User: The surface my nanobody covers on 7,8-dihydroneopterin aldolase from Prochlorococcus spans strands, a helix and neighbouring loops. How does the binder sit on it?

Target: METFLKIENIKLWARVGVLDEERELGQLFILDIFLWTDFENCTVNDDIKKTVDYSKLVQILKDQSKKIYCFTIEKYSNSILEIIDKEFKLSKIKIILTKCNPPITGFDGKVSIERILENN

Starting nanobody: EVQLVESGGGLVQPGGSLTLSCAASGFPVSRAIMAWYRQAPGKKRELVAGIFYDDETYYMDSVKGRFTISRDNAKNSVYLQMNSLRAEDTAVYYCAAHTYVSGGWAVYWGQGTLVTVSS

Here is the predicted structure of the unmutated complex.
Amino acid sequence: METFLKIENIKLWARVGVLDEERELGQLFILDIFLWTDFENCTVNDDIKKTVDYSKLVQILKDQSKKIYCFTIEKYSNSILEIIDKEFKLSKIKIILTKCNPPITGFDGKVSIERILENN
Amino acid sequence: EVQLVESGGGLVQPGGSLTLSCAASGFPVSRAIMAWYRQAPGKKRELVAGIFYDDETYYMDSVKGRFTISRDNAKNSVYLQMNSLRAEDTAVYYCAAHTYVSGGWAVYWGQGTLVTVSS
């Protein structure tokens, strides 16, 4: 059985972008997280030590967003993946990180990066 | 010409309230990321609150529950309602905009309005 936990619409205000203005003011990123985990222990044993602590994860990522300072959404997304992987060591992690107001001439859309990490 | 003009600063006692206003010209606030920053003496400028197209908002942890950012598109203005003020909130408050103007994205800053929280 392949089951994943979804944590959606995490608001992160971060100073990430190639333009100086993006790093000076910061901007909104939306993060969606998909975690593939073995829920069997939680469904059978109700063991909170074996489940994902979502509130802790969200707080760690919010704290990171206040400190991150880099040029690329790729770098930022990699840093997010590393945090999730460090905290949970899951078989599969997917994130979608979206720059909500990308500074692209004549473009009203969004730019997203999707990252997938698969462990053994 | 892009302009941001802050107003509403002043002297207030601890526990008091104040409303800051930011009047924008040269771009519609409905299509910009609008934010309030503050700078206390001897400290770096820090984000206080931000507001987006769809009125989604973001607040620094120390002001959550006390401050409210809002937007009035008809007046092309952004507001910061500040309640339960503390001495630590004393700073110059700046309105800022990240918006698309004349073929490029740019950040604009207002001149600032002083808020002093003192007995």
């Amino acid at each position: 059985m392949e089951t994943f936990l979804k944590i959606e619409n995490i608001k992160l205000w971060a100073r990430v972008g190639v333009l100086d203005e993006e790093r000076e003011l910061g901007q909104l990123f939306i993060l969606d997280i998909f975690l593939w985990t073995d829920f069997e222990n939680c469904t059978v044993n109700d063991d909170i030590k074996k489940t994902v602590d979502y509130s802790k994860l969200v707080q760690i990522l919010k704290d990171q967003s206040k400190k991150i300072y880099c040029f690329t959404i790729e770098k930022y997304s990699n840093s997010i993946l590393e945090i999730i992987d460090k905290e949970f060591k899951l078989s599969k992690i997917k994130i979608i990180l979206t720059k909500c107001n990308p500074p692209i001439t004549g473009f009203d859309g969004k730019v997203s990066i999707e990252r997938i990490l698969e462990n053994n | 010409e892009v302009q941001l003009v802050e107003s509403g600063g002043g002297l207030v006692q601890p526990g008091g309230s104040l409303t800051l206003s930011c009047a924008a010209s040269g771009f519609p606030v409905s299509r910009a990321i609008m934010a309030w920053y503050r700078q206390a003496p001897g400290k770096k400028r820090e984000l206080v609150a931000g507001i987006f197209y769809d009125d989604e908002t973001y607040y620094m942890d120390s002001v959550k529950g006390r401050f409210t950012i809002s937007r009035d598109n008809a007046k092309n203005s952004v507001y910061l309602q500040m309640n339960s003020l503390r001495a630590e909130d004393t700073a110059v408050y700046y309105c800022a905009a990240h918006t698309y103007v004349s073929g490029g994205w740019a950040v604009y800053w207002g001149q600032g309005t002083l808020v002093t929280v003192s007995s």

Advisor: CDR1 and CDR2 lie over target K11, W13, L28 and N101. CDR3 meets the target helix at E21, E22 and L25 and the loop at P103 to T105. Numbering is sequential along each chain, with no antibody scheme. All structures and binding effects here are computed rather than measured.

User: Each round compares a mutated binder with the incumbent, the best design so far. Does G103A hurt binding?

Advisor: No, predicted binding is essentially unchanged. Either residue at this CDR3 position only grazes target T105. The pose shifts and trades contacts around target K11, L28 and N101 for no net gain, so glycine stays.

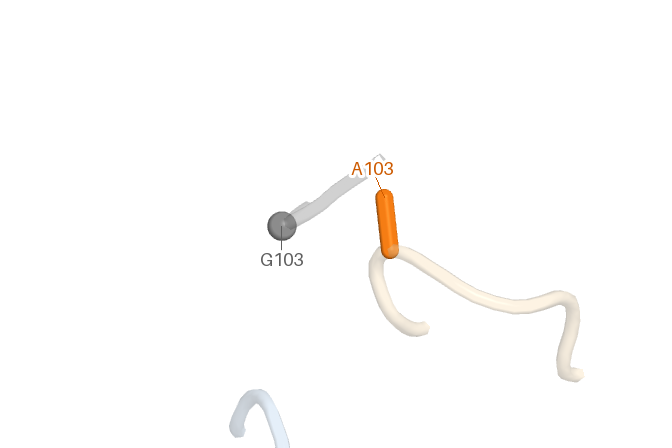
G103A, with the old residue gray and the new orange; target residues, otherwise blue, are too distant to draw. These views use one predicted model apiece and draw its polar contacts as dashes; the description keeps to bonds found in a majority of the models.

User: If H98M is the only difference, does binding remain the same?

Advisor: No, it is predicted to increase greatly. In CDR3, histidine rests against target E22 and L25, whereas methionine reaches E21 and P103. A flexible, nonpolar chain may fit better between helix and loop. H98M joins the incumbent.

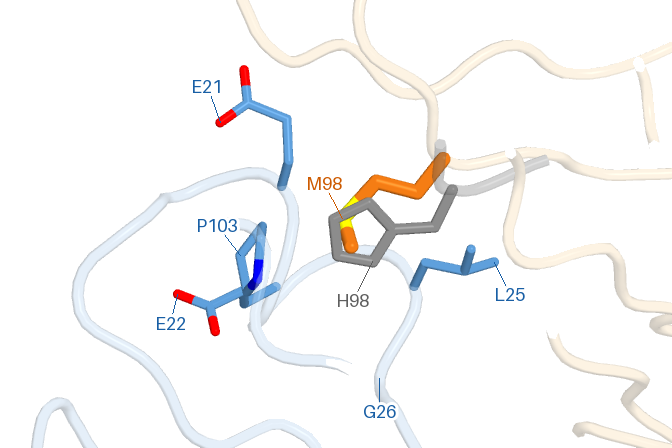
H98M beside target E21, E22, L25 and P103.

User: How does binding shift with M98F/W105Y?

Advisor: It is predicted to weaken sharply. In the incumbent, M98 touches target E21 and P103, and W105 touches target L19 and P103. This CDR3 variant cannot be placed reliably, so its contacts offer no explanation. The pair is dropped.

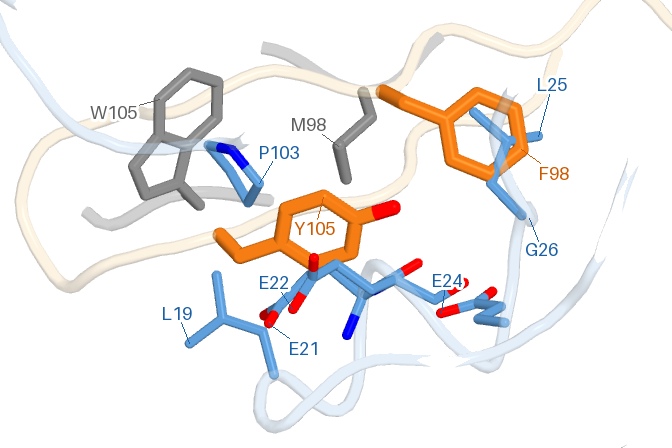
M98F/W105Y laid onto the incumbent's pose, near target L19, E21, L25 and P103.

User: Is W105Y alone favourable?

Advisor: It is neutral in the prediction. Tyrosine keeps tryptophan's packing against target L19 and P103, while the hydrogen bond moves from the backbone of P103 to that of I104. This suggests the previous loss comes from the rigid phenylalanine or from the combination. W105 stays.

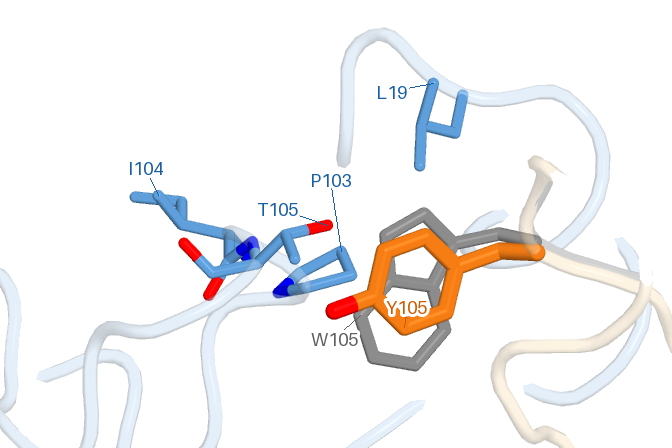
W105Y beside target L19, P103 and I104.

User: Is Y53R/E56L bad news for binding?

Advisor: No, predicted binding improves. In CDR2, Y53 leans on target N101, while arginine forms a salt bridge with target D108 and a hydrogen bond to the F107 backbone. Leucine gives up E56's salt bridge to target K11, keeps L28 and adds C100. Charge pairing and nonpolar packing could each contribute, but neither mutation is isolated. Both carry forward.

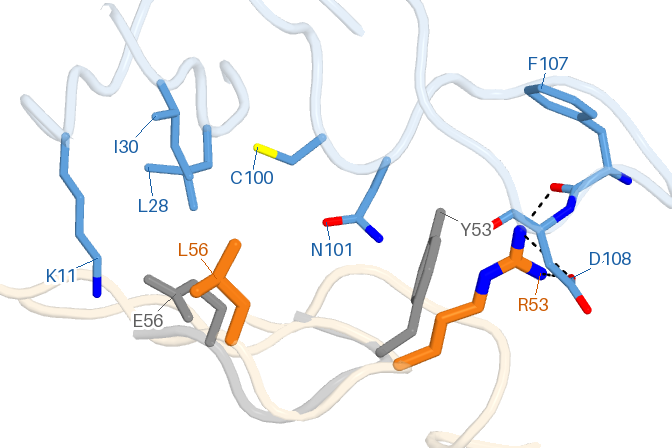
Y53R/E56L among target K11, L28, C100, N101, F107 and D108.

User: Is the V107Q variant tighter or looser than the incumbent?

Advisor: Looser, by prediction. This CDR3 valine touches target E21 and E24, and glutamine keeps only E21. Binder W109 also loses its hydrogen bond to target E24, and binder W105 its contact with target I104. Compact valine may help seat its neighbours, and it stays.

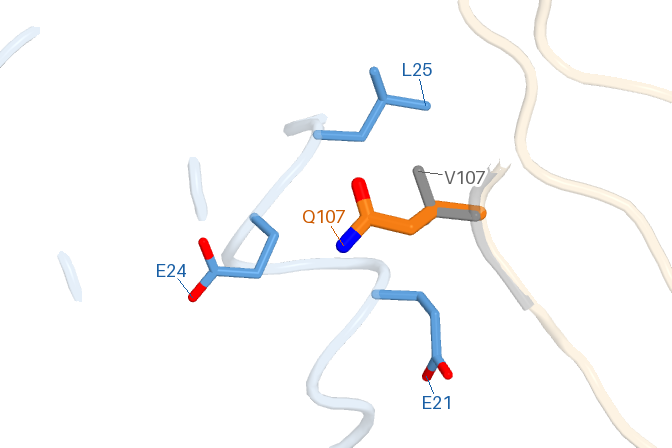
V107Q beside target E21, E24 and L25.

User: Does Y100K hurt binding?

Advisor: No, modelled binding hardly changes. The CDR3 tyrosine only brushes target T105, and lysine lies more fully against it without evident benefit. Y100 stays.

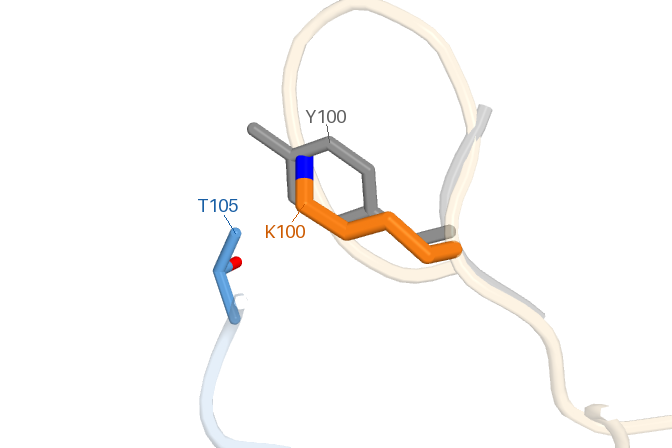
Y100K beside target T105.

User: With M98I/Y100N, does binding remain the same?

Advisor: No, it is predicted to decrease. Methionine spans target E21, E22 and P103, but isoleucine reaches only L25, and contacts with target W13, C100 and I104 disappear elsewhere. Binder position 100 skims target T105 either way. The shorter, branched isoleucine is the likelier cause, though it is not tested alone. Neither mutation is kept.

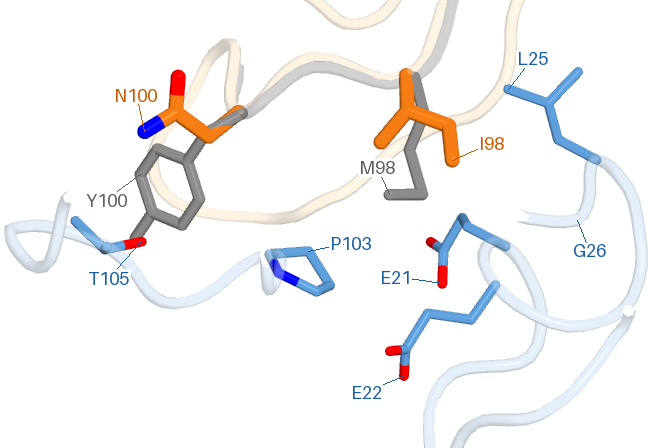
M98I/Y100N near target E21, E22, L25, P103 and T105.

User: How does binding shift with Y58V/W105L?

Advisor: It is expected to weaken greatly. In CDR2, Y58 covers target K11, W13 and L28, while valine reaches only W13. Leucine at 105 keeps target P103 and adds E21, but loses L19, I104 and the backbone hydrogen bond. Binder Y37 gains a hydrogen bond to target W13, which apparently cannot offset removing two broad rings. The cost cannot be split between the mutations, and the incumbent stands.

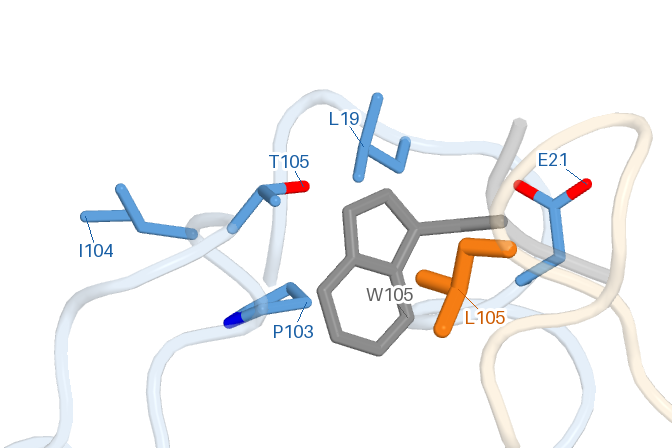
W105L beside target L19, E21, P103 and I104.

User: Is F52T a favourable change?

Advisor: Yes, it is predicted to be. Phenylalanine touches target W13, L28 and N101, and threonine keeps the last two. Binder R53 gains a backbone hydrogen bond to target N101, and binder D54 a salt bridge to target K110, although binder A35 and M98 lose target W13 and P103, respectively. The smaller residue may let CDR2 settle into better polar contacts. F52T joins the incumbent.

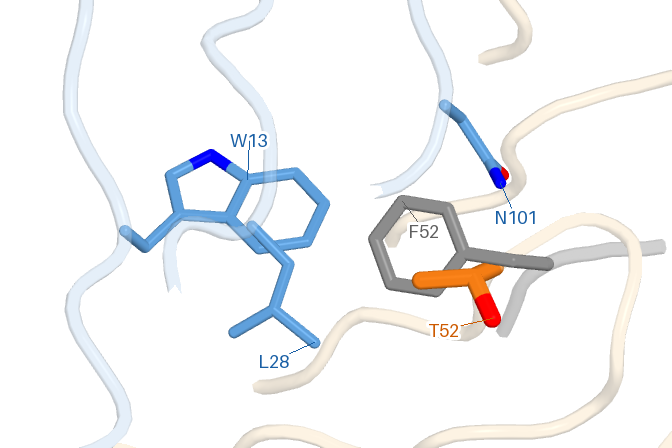
F52T beside target W13, L28 and N101.

User: Is T57W bad news?

Advisor: No, the prediction is neither good nor bad. This CDR2 position hydrogen bonds to target K11 through its backbone, which either residue can supply. T57 stays.

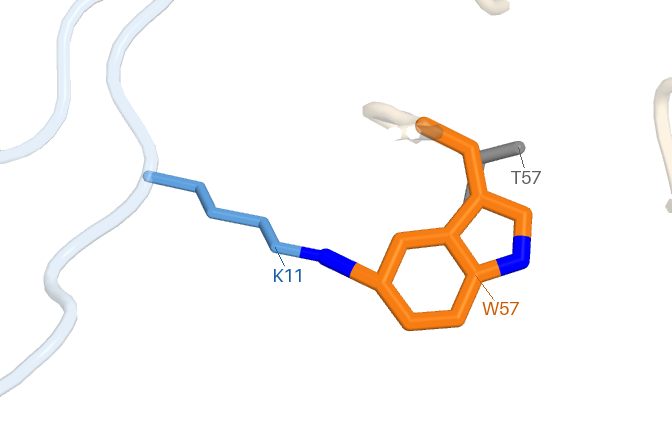
T57W beside target K11.

User: Is the Y58F variant tighter or looser?

Advisor: Neither; computed affinity roughly matches the incumbent's. Both rings cover target K11, L12, W13 and L28, so the hydroxyl seems dispensable. Y58 stays.

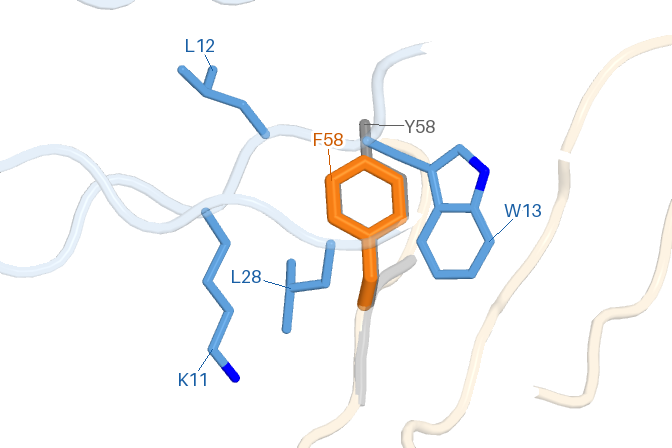
Y58F beside target K11, L12, W13 and L28.

User: Does R53K hurt binding?

Advisor: No, predicted binding is about the same. In this incumbent, arginine lies against target N101 and hydrogen bonds to the P102 backbone. Lysine loses that bond but preserves the positive charge, the packing and the backbone hydrogen bond to N101, which apparently suffice. R53 stays.

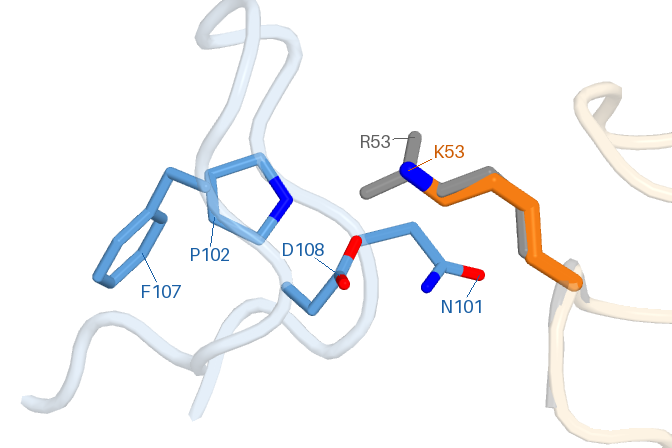
R53K near target N101, P102, F107 and D108.

User: If Y58H/A106R is the only difference, does binding remain the same?

Advisor: Yes, approximately, in the prediction. Histidine keeps tyrosine's contacts except target L12, and binder A35 regains target W13. In CDR3, alanine and arginine alike scarcely reach target E21, so the added charge forms no salt bridge. Neither mutation is kept.

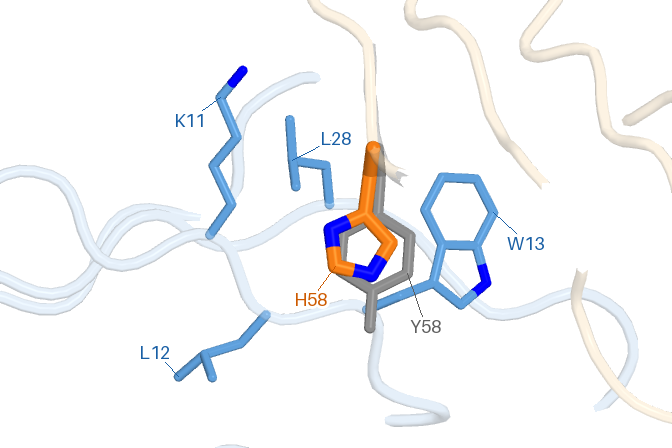
Y58H beside target K11, L12, W13 and L28.

User: How does binding shift with I33L?

Advisor: It is not expected to shift. This CDR1 position keeps target W13 and exchanges N101 for Q27, while binder A35 regains target W13. Either nonpolar isomer seems to suit the tryptophan. I33 stays.

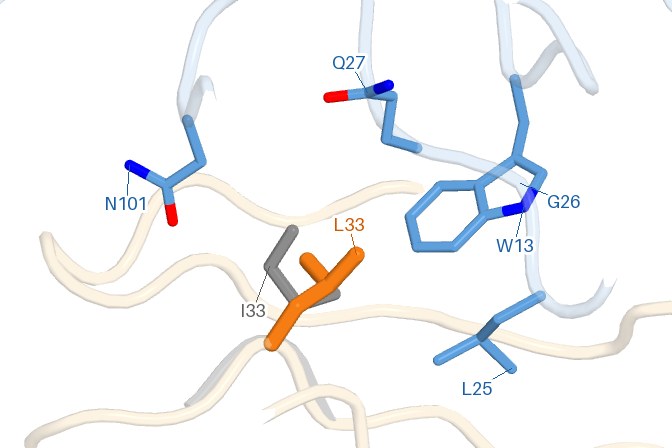
I33L beside target W13, Q27 and N101.

User: Is the Y58M variant tighter or looser?

Advisor: Neither; predicted affinity is comparable. Methionine loses target L12 but still spans K11, W13 and L28, and binder A35 again picks up target W13. Reach may therefore matter more here than aromaticity. Y58 stays.

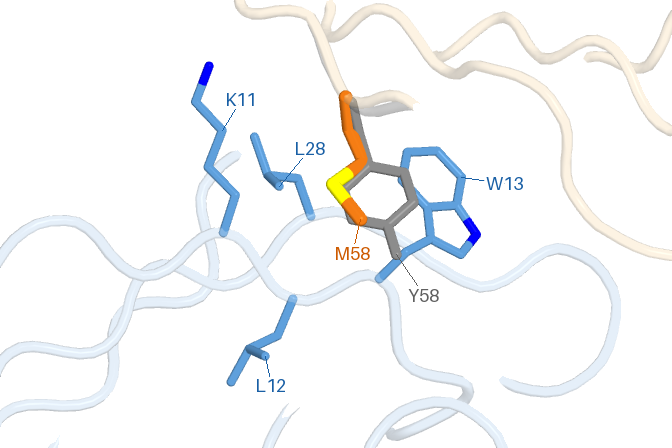
Y58M beside target K11, L12, W13 and L28.

User: Which design ranks best overall?

Advisor: The F52T/Y53R/E56L/H98M variant, which has a confidently modelled interface and is predicted to bind far better than the start.

Final nanobody: EVQLVESGGGLVQPGGSLTLSCAASGFPVSRAIMAWYRQAPGKKRELVAGITRDDLTYYMDSVKGRFTISRDNAKNSVYLQMNSLRAEDTAVYYCAAMTYVSGGWAVYWGQGTLVTVSS

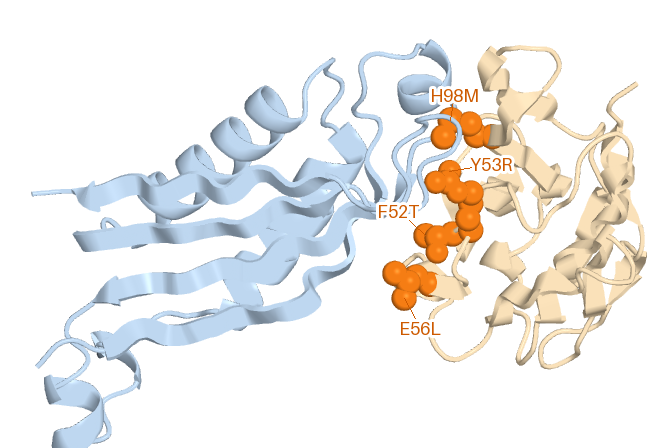
The final complex, with the target pale blue, the binder pale orange and the F52T/Y53R/E56L/H98M side chains as orange spheres.

User: What does this target want from a binder?

Advisor: Along the target's helix and P103 loop, the predictions favour nonpolar packing from the binder: flexible methionine at 98, compact valine at 107, and an aromatic at 105 that can hydrogen bond to the loop backbone. Framework Y37 and W109 add hydrogen bonds to target L25 and E24, respectively.

Around target W13, L28 and N101, they favour a binder with small threonine at 52, and a positive residue at 53 together with leucine at 56. They accept isoleucine or leucine at 33, and a ring or methionine at 58. Binder positions 57, 100, 103 and 106 seem indifferent to the side chains tried.

The predictions argue against glutamine at 107 and against the pairs that put phenylalanine or isoleucine at 98. They also strongly disfavour shrinking 58 and 105 together, which removes broad coverage of both strands and loop.